The starting design was a 122-residue nanobody that rested its three complementarity-determining regions (CDRs) against a DUF4189 domain-containing protein from Bradyrhizobium sp.

Target sequence: MKRIFAIAVLALFGSNGAFAKEITVKSWCPMTKASGIGKGATLEVARELAIKKCLANGGLSSCCPKFTRQI

Starting binder sequence: EVQLQASGGGLVQAGGSLRLSCAASGSSVDNLIVAWYRQSPGKERELVAKSLREMSIYADSVKGRFTISNDAAKNTVDLQMNSLKPEDTAVYYCNAIEVDDYGDYNEDDSVWGQGTQVTVSS

Predicted starting complex, target first:
């Protein structure tokens, strides 16, 4: 009984901390009004994804990396 | 609170140059998205150029001929127009909106300057 419960608890929290600590970043280009949302286990991963989506939505490379924030 | 005053329009021959100036008060131009628009008779208003600090974008029709620049000392945003063509004839307007450190703004808070006529004779 305790082993199954402990494994289930560890599987929920220990093996995939991203579900408990997912970081969300917004990247925004005020020049074109494009934005992107990135999610990841670390700030760097979330920021990179947010910038990529901002660029894909019509943001500028001079713009999207400069206006990022964790949300 | 932010106010804009555009100047520098006039009559010029094709191939000539003009410099428009958009003077801002109530905020530093480094905190403003400033855009130049133009409207020709019978046409919709169109974006010509836009700036935020060192960032700029241009309409395809003016790339390589027009340059937008900020002058923090004079608190102006200038549009240098070179190699002018008759199709550049229009009323030119500057528009500004204040942005925060995150680049966020409310479009309802934008401000327009008075129009300045540019006429390019052939």
């Amino acid at each position: 009984m305790k082993r199954i419960f402990a494994i289930a608890v560890l599987a929920l929290f220990g093996s995939n901390g991203a579900f408990a600590k997912e970081i969300t970043v917004k990247s925004w280009c005020p020049m074109t009004k494009a934005s992107g949302i990135g999610k990841g286990a670390t700030l760097e991963v979330a920021r990179e994804l947010a910038i990529k989506k901002c660029l894909a939505n019509g943001g500028l490379s001079s713009c999207c990396p400069k206006f990022t924030r964790q949300i | 609170e932010v106010q804009l005053q555009a100047s520098g329009g006039g009559l010029v021959q094709a191939g000539g140059s003009l410099r428009l100036s958009c003077a801002a008060s109530g905020s530093s131009v480094d905190n403003l998205i400033v855009a130049w628009y133009r409207q020709s008779p019978g046409k919709e208003r169109e974006l010509v150029a836009k700036s935020l600090r060192e960032m700029s974008i241009y309409a395809d029709s003016v790339k390589g001929r027009f340059t937008i620049s900020n002058d923090a000392a004079k608190n102006t945003v200038d549009l240098q127009m070179n190699s002018l063509k008759p199709e550049d004839t229009a009323v030119y307007y500057c528009n500004a909106i204040e942005v925060d450190d995150y680049g966020d703004y409310n479009e309802d808070d934008s401000v327009w300057g008075q129009g300045t006529q540019v006429t390019v004779s052939s």

Residues were numbered sequentially along each chain, not by an antibody scheme. All structures and binding effects were computed rather than measured, and may be mistaken.

In CDR1, I33 lay against target P30. In CDR2, K50 and I57 met target M31, with K50 hydrogen bonding to its backbone, while L52 and M55 covered target F67. In CDR3, G103 and Y105 hydrogen bonded to target W28 and P30, respectively, and D104 and E107 formed salt bridges with target R69 and K33. Each variant was compared with its parent, the best design up to that point.

## Variant 1: R53H/S56A/G103V

Binder R53 and S56 had grazed target F67 and M31, respectively, and the G103 backbone had bonded to target W28. Predicted affinity after the replacements stood below that of the parent. No reliable pose emerged. Valine may have distorted the loop at the glycine, although its effect was not isolated.

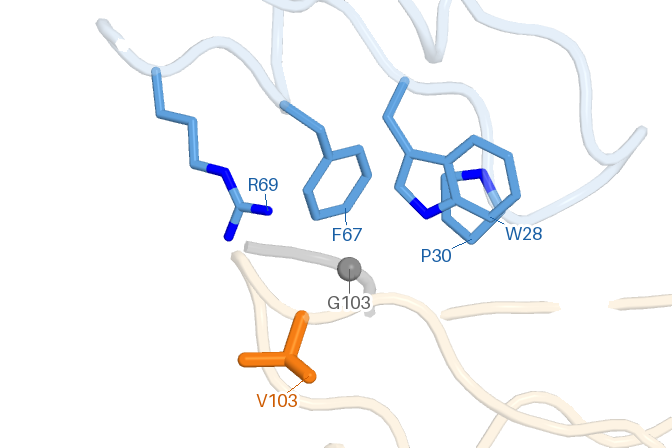
G103V superposed on the parent pose near target W28, P30, F67 and R69, with the old residue gray, the new orange and the target blue. These views use one predicted model apiece and draw its polar contacts as dashes; only those that persist from model to model count as bonds in the text.

## Variant 2: I57L/Y102L/E107D

Binder I57 had contacted target M31, Y102 had leaned on target R69, and E107 had paired with target K33. The replacements improved predicted binding, and this variant became the parent. L57 reached target L60 as well as M31, D107 kept the salt bridge, and L102 made only light contacts. Binder L52 and Y105 gained contact with target P30 and K33, respectively, suggesting a closer overall fit.

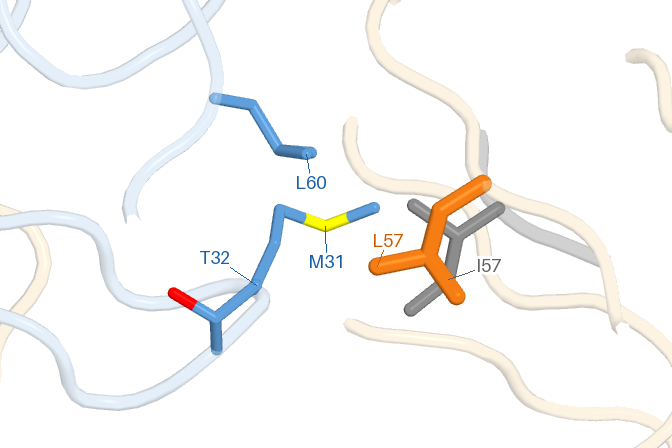
I57L beside target M31, T32 and L60.

## Variant 3: M55H/L57E/Y105R

Binder M55 had nestled among target M31, S62, C63 and F67, L57 against M31 and L60, and Y105 against W28, P30 and K33. The replacements were expected to lower affinity sharply. The binder could not be placed with confidence, plausibly because polar and charged groups suited these largely nonpolar surfaces poorly.

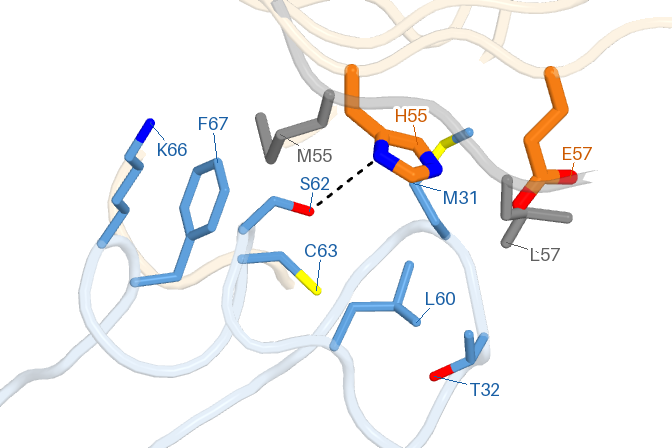
M55H/L57E near target M31, L60, C63 and F67.

## Variant 4: S51N/L52R/S56G

Binder L52 had rested on target P30 and F67, while S51 and S56 had brushed target M31. The prediction was greatly impaired binding, with no dependable pose. Arginine may have brought an unpaired charge into a hydrophobic contact, and glycine may have loosened CDR2.

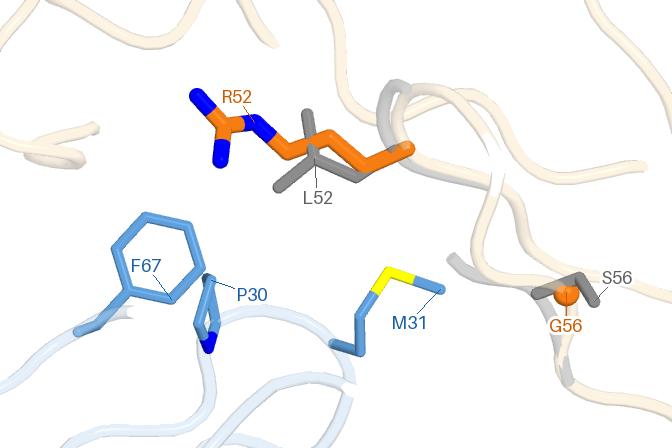
L52R/S56G superposed on the parent pose near target P30, M31 and F67.

## Variant 5: M55F

Binder M55 had fitted against target M31, S62, C63 and F67. In the predictions, M55F performed far worse than the parent and gave no convincing pose. Hydrophobicity alone therefore seemed insufficient: a rigid ring probably could not follow the surface as flexible methionine did.

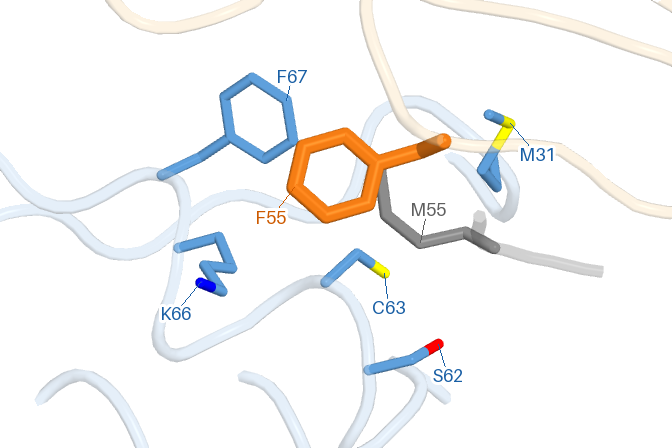
M55F among target M31, S62, C63, K66 and F67.

## Variant 6: L52F/L57I/D104W

Binder L52 had contacted target P30 and F67, L57 had met target M31 and L60, and D104 had paired with target R69. The variant was modelled as a much weaker binder, and its placement was uncertain. Lost charge pairing and altered side-chain shapes were both plausible causes.

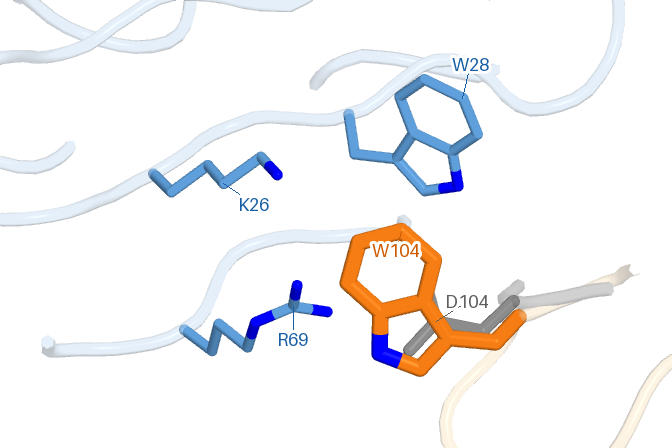
D104W superposed on the parent pose near target K26, W28 and R69.

## Variant 7: E54V/D101L/G103Y

In the parent, E54 had formed a salt bridge with target K66, D101 had skimmed target F67, and G103 had bonded to target W28. Computed affinity fell far below that of the parent. No pose was trustworthy, but removing the salt bridge or crowding the glycine site could have contributed.

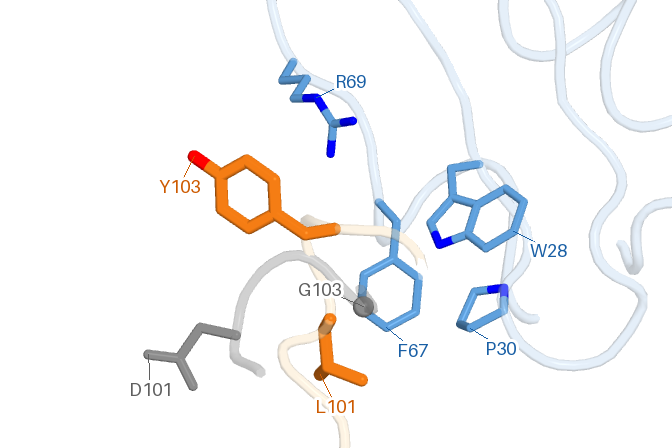
D101L/G103Y superposed on the parent pose near target W28, P30, F67 and R69.

## Variant 8: L102Y/D104L/Y105D

Binder L102 had lightly touched target W28, F67 and R69, D104 had paired with R69, and Y105 had covered target W28, P30 and K33. The replacements greatly weakened predicted binding. Y102 engaged target W28 and R69, L104 met W28, and D105 paired with K33, but G103 lost its hydrogen bond. The new contacts apparently could not compensate for those surrendered.

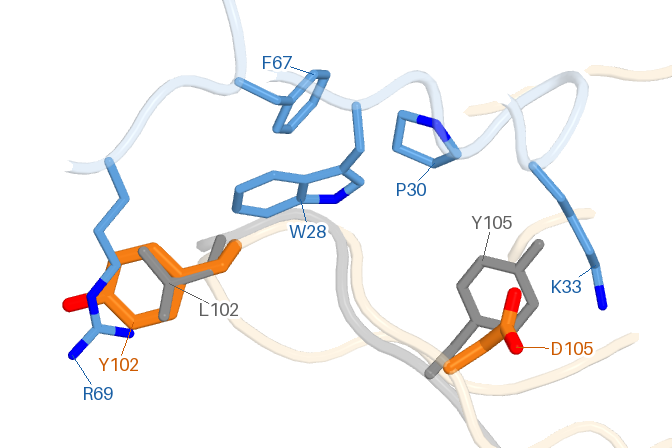
L102Y/Y105D beside target W28, P30, K33 and R69.

## Variant 9: R53K/D104N/D107P

Binder R53 had grazed target F67, while D104 and D107 had paired with target R69 and K33. The replacements were expected to reduce affinity. Both salt bridges disappeared, N104 only brushed target W28, and Y105 lost its hydrogen bond to target P30. The acidic residues may thus have helped position CDR3.

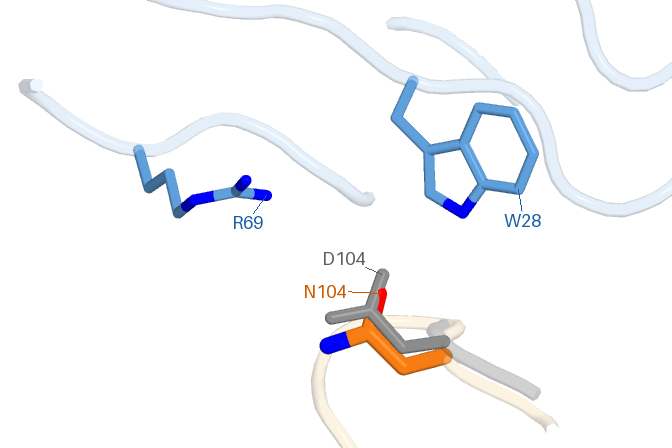
D104N near target W28 and R69.

## Variant 10: D104A/Y105F/D107L

Binder D104 and D107 had held target R69 and K33, flanking Y105 and its bond to the target P30 backbone. Modelling indicated severely impaired binding and yielded no reliable pose. Keeping an aromatic ring was apparently not enough once the hydroxyl and both charges were gone.

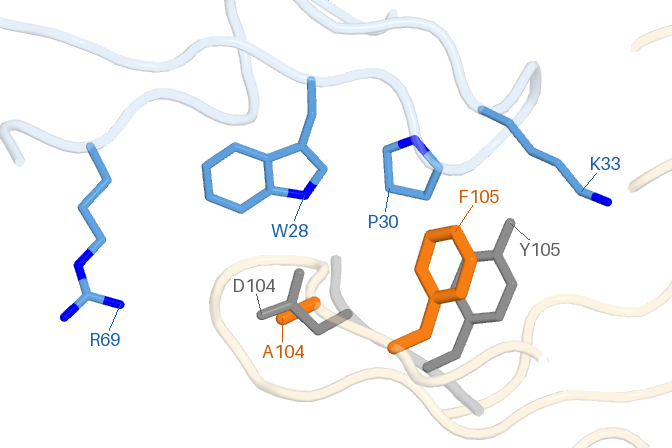
D104A/Y105F near target W28, P30, K33 and R69.

## Variant 11: S56I/L102D/D109Y

Binder S56 had skimmed target M31 and L60, L102 had skimmed target W28, F67 and R69, and D109 had made no lasting contact. The variant was predicted to perform about on par with the parent, which was retained. The new side chains remained peripheral, probably explaining the tolerance, although L57 lost its contact with target M31.

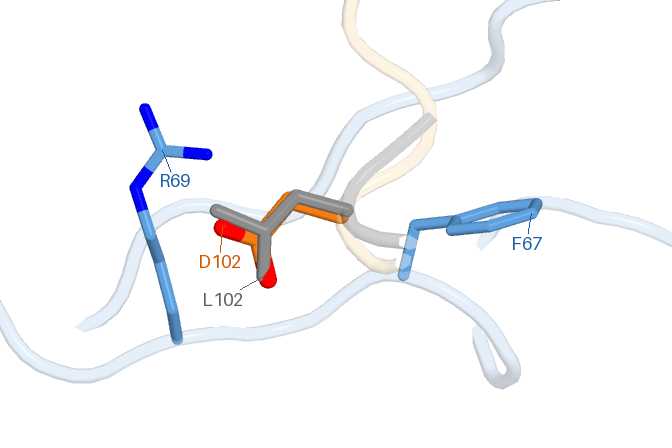
L102D near target F67 and R69.

## Variant 12: I33M

Binder I33 had rested on target P30. I33M was predicted to be a stronger binder and became the parent. Methionine kept that contact and extended to target M31, which binder M55 relinquished. The longer, unbranched side chain probably covered this target loop better.

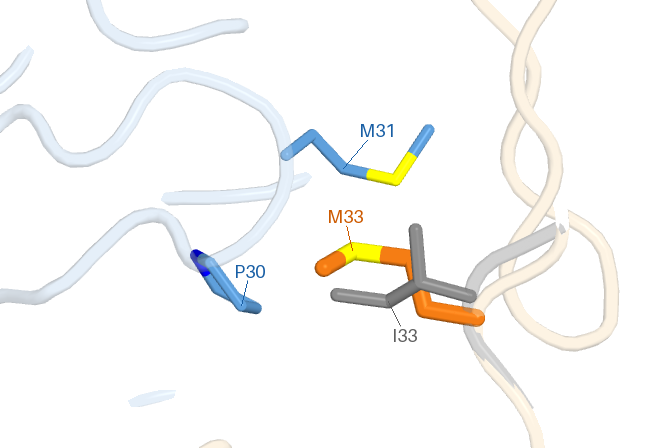
I33M beside target P30 and M31.

## Variant 13: S56N/G103S/Y105L

Binder S56 had brushed target M31 and L60, while G103 and Y105 had hydrogen bonded to target W28 and P30. Predicted affinity stood far below that of the parent, with no confidently placed complex. Leucine lacked the ring and hydroxyl of tyrosine, and serine may have restricted the loop at position 103.

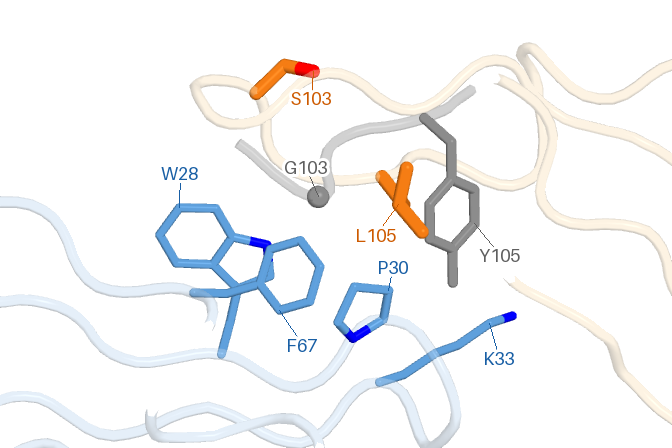
G103S/Y105L near target W28, P30, K33 and F67.

## Variant 14: L57Y/Y105L/D107Q

Binder L57 had contacted target M31 and L60, Y105 had covered target W28, P30 and K33, and D107 had paired with K33. The replacements markedly weakened modelled binding. Y57 retained only L60, L105 kept W28 and P30 without the hydrogen bond, and Q107 scarcely reached K33. Binder M33 and K50 also lost packing, so the damage was probably shared across the loops.

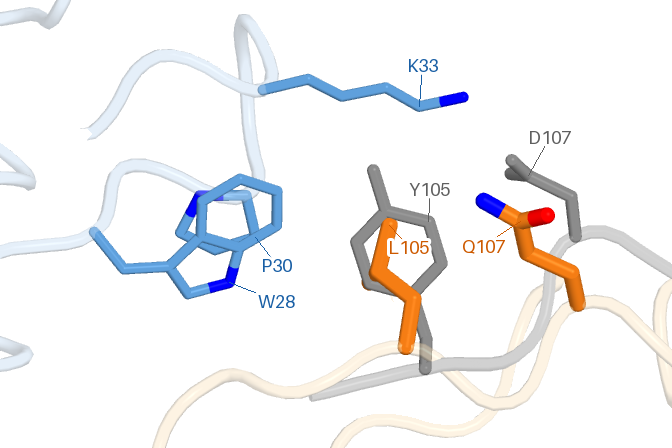
Y105L/D107Q beside target W28, P30 and K33.

## Variant 15: E54D/S56R/I97V

In this parent, E54 and I97 had made no persistent contact, and S56 had grazed target M31 and L60. The replacements were expected to raise affinity and were carried forward. D54 formed a salt bridge with target K66, and M55 regained target M31, while R56 stayed peripheral and V97 had no stable contact. The shorter acid was a plausible cause but was not tested alone.

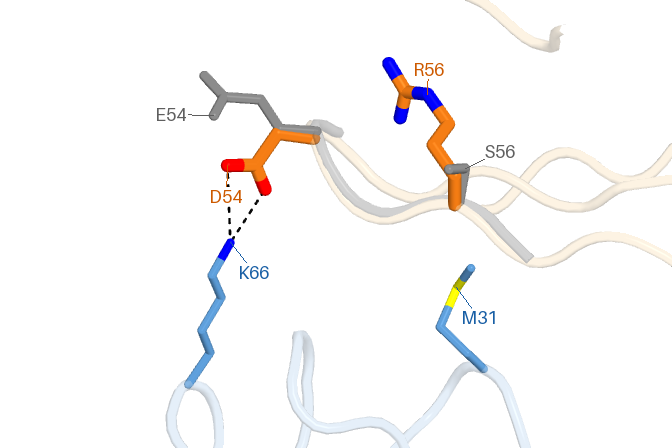
E54D/S56R near target M31 and K66.

## Variant 16: G103T

The backbone of binder G103 had hydrogen bonded to target W28. By prediction, G103T performed far worse than the parent. Threonine only skimmed W28, and although D104 settled against that ring, both L102 and D104 lost their bonds to target R69. Binder L57 also left target L60. Glycine probably permitted a backbone shape or close approach that larger residues could not.

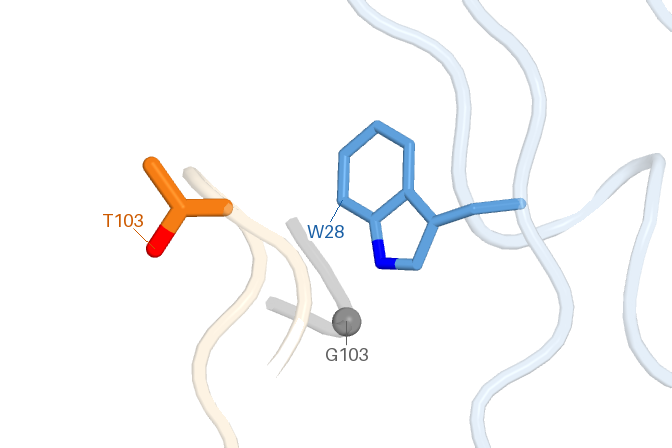
G103T beside target W28, with the parent superposed on the variant pose.

## Variant 17: L52F/D54S/Y105N

Binder L52 had contacted target P30 and F67, D54 had paired with target K66, and Y105 had engaged target P30 and K33. The variant was computed to be a much weaker binder. F52 kept the same partners, and S54 and N105 hydrogen bonded to K66 and K33, but the bonds to target R69 were lost. Small polar groups seemed poor substitutes for a charge and a ring.

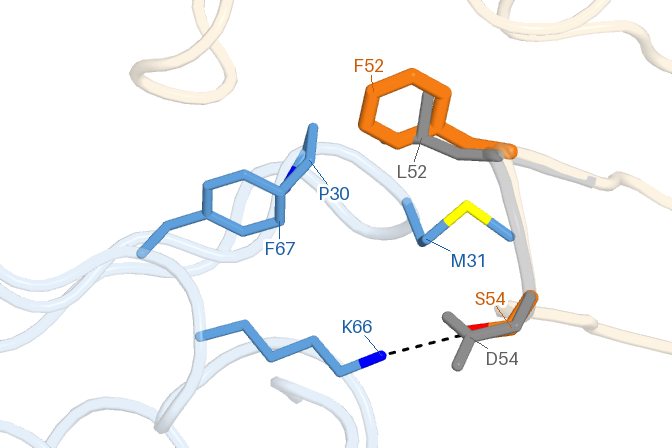
L52F/D54S near target P30, M31, K66 and F67.

## What the predictions favored

The best design was variant 15, which carried I33M/E54D/S56R/I57L/I97V/Y102L/E107D. Its predicted binding was far better than that of the starting design, although confidence in its interface was only moderate.

Final binder sequence: EVQLQASGGGLVQAGGSLRLSCAASGSSVDNLMVAWYRQSPGKERELVAKSLRDMRLYADSVKGRFTISNDAAKNTVDLQMNSLKPEDTAVYYCNAVEVDDLGDYNDDDSVWGQGTQVTVSS

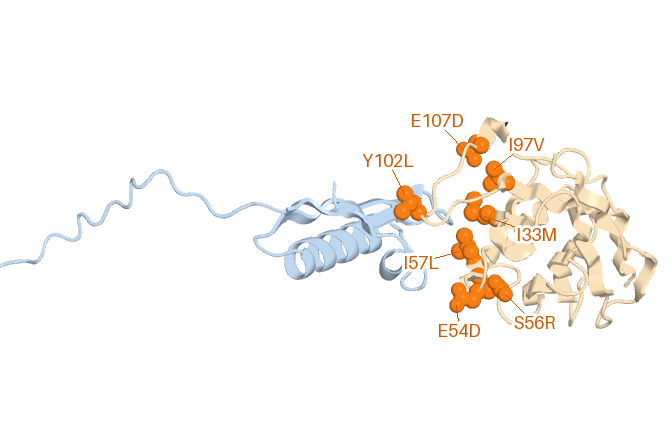
The final complex, with the target pale blue, the binder pale orange and side chains differing from the start as orange spheres.

The predictions favored aliphatic side chains over the target's hydrophobic patch of P30, M31, L60 and F67: methionine at binder positions 33 and 55, and leucine at 52 and 57. Binder K50 bonded to the target M31 backbone but was never varied. Around this patch, binder aspartates at 54, 104 and 107 matched target K66, R69 and K33, while G103 and Y105 supplied hydrogen bonds to target W28 and P30. Binder positions 56, 102 and 109 appeared more permissive.

Single replacements supported only M33, M55 and G103, so the other preferences were inferred from combinations. Within that limit, the predictions argued against rings or charges at binder positions 52, 55 and 57, adding a side chain at 103, replacing Y105, and removing the acids that faced the target's basic residues.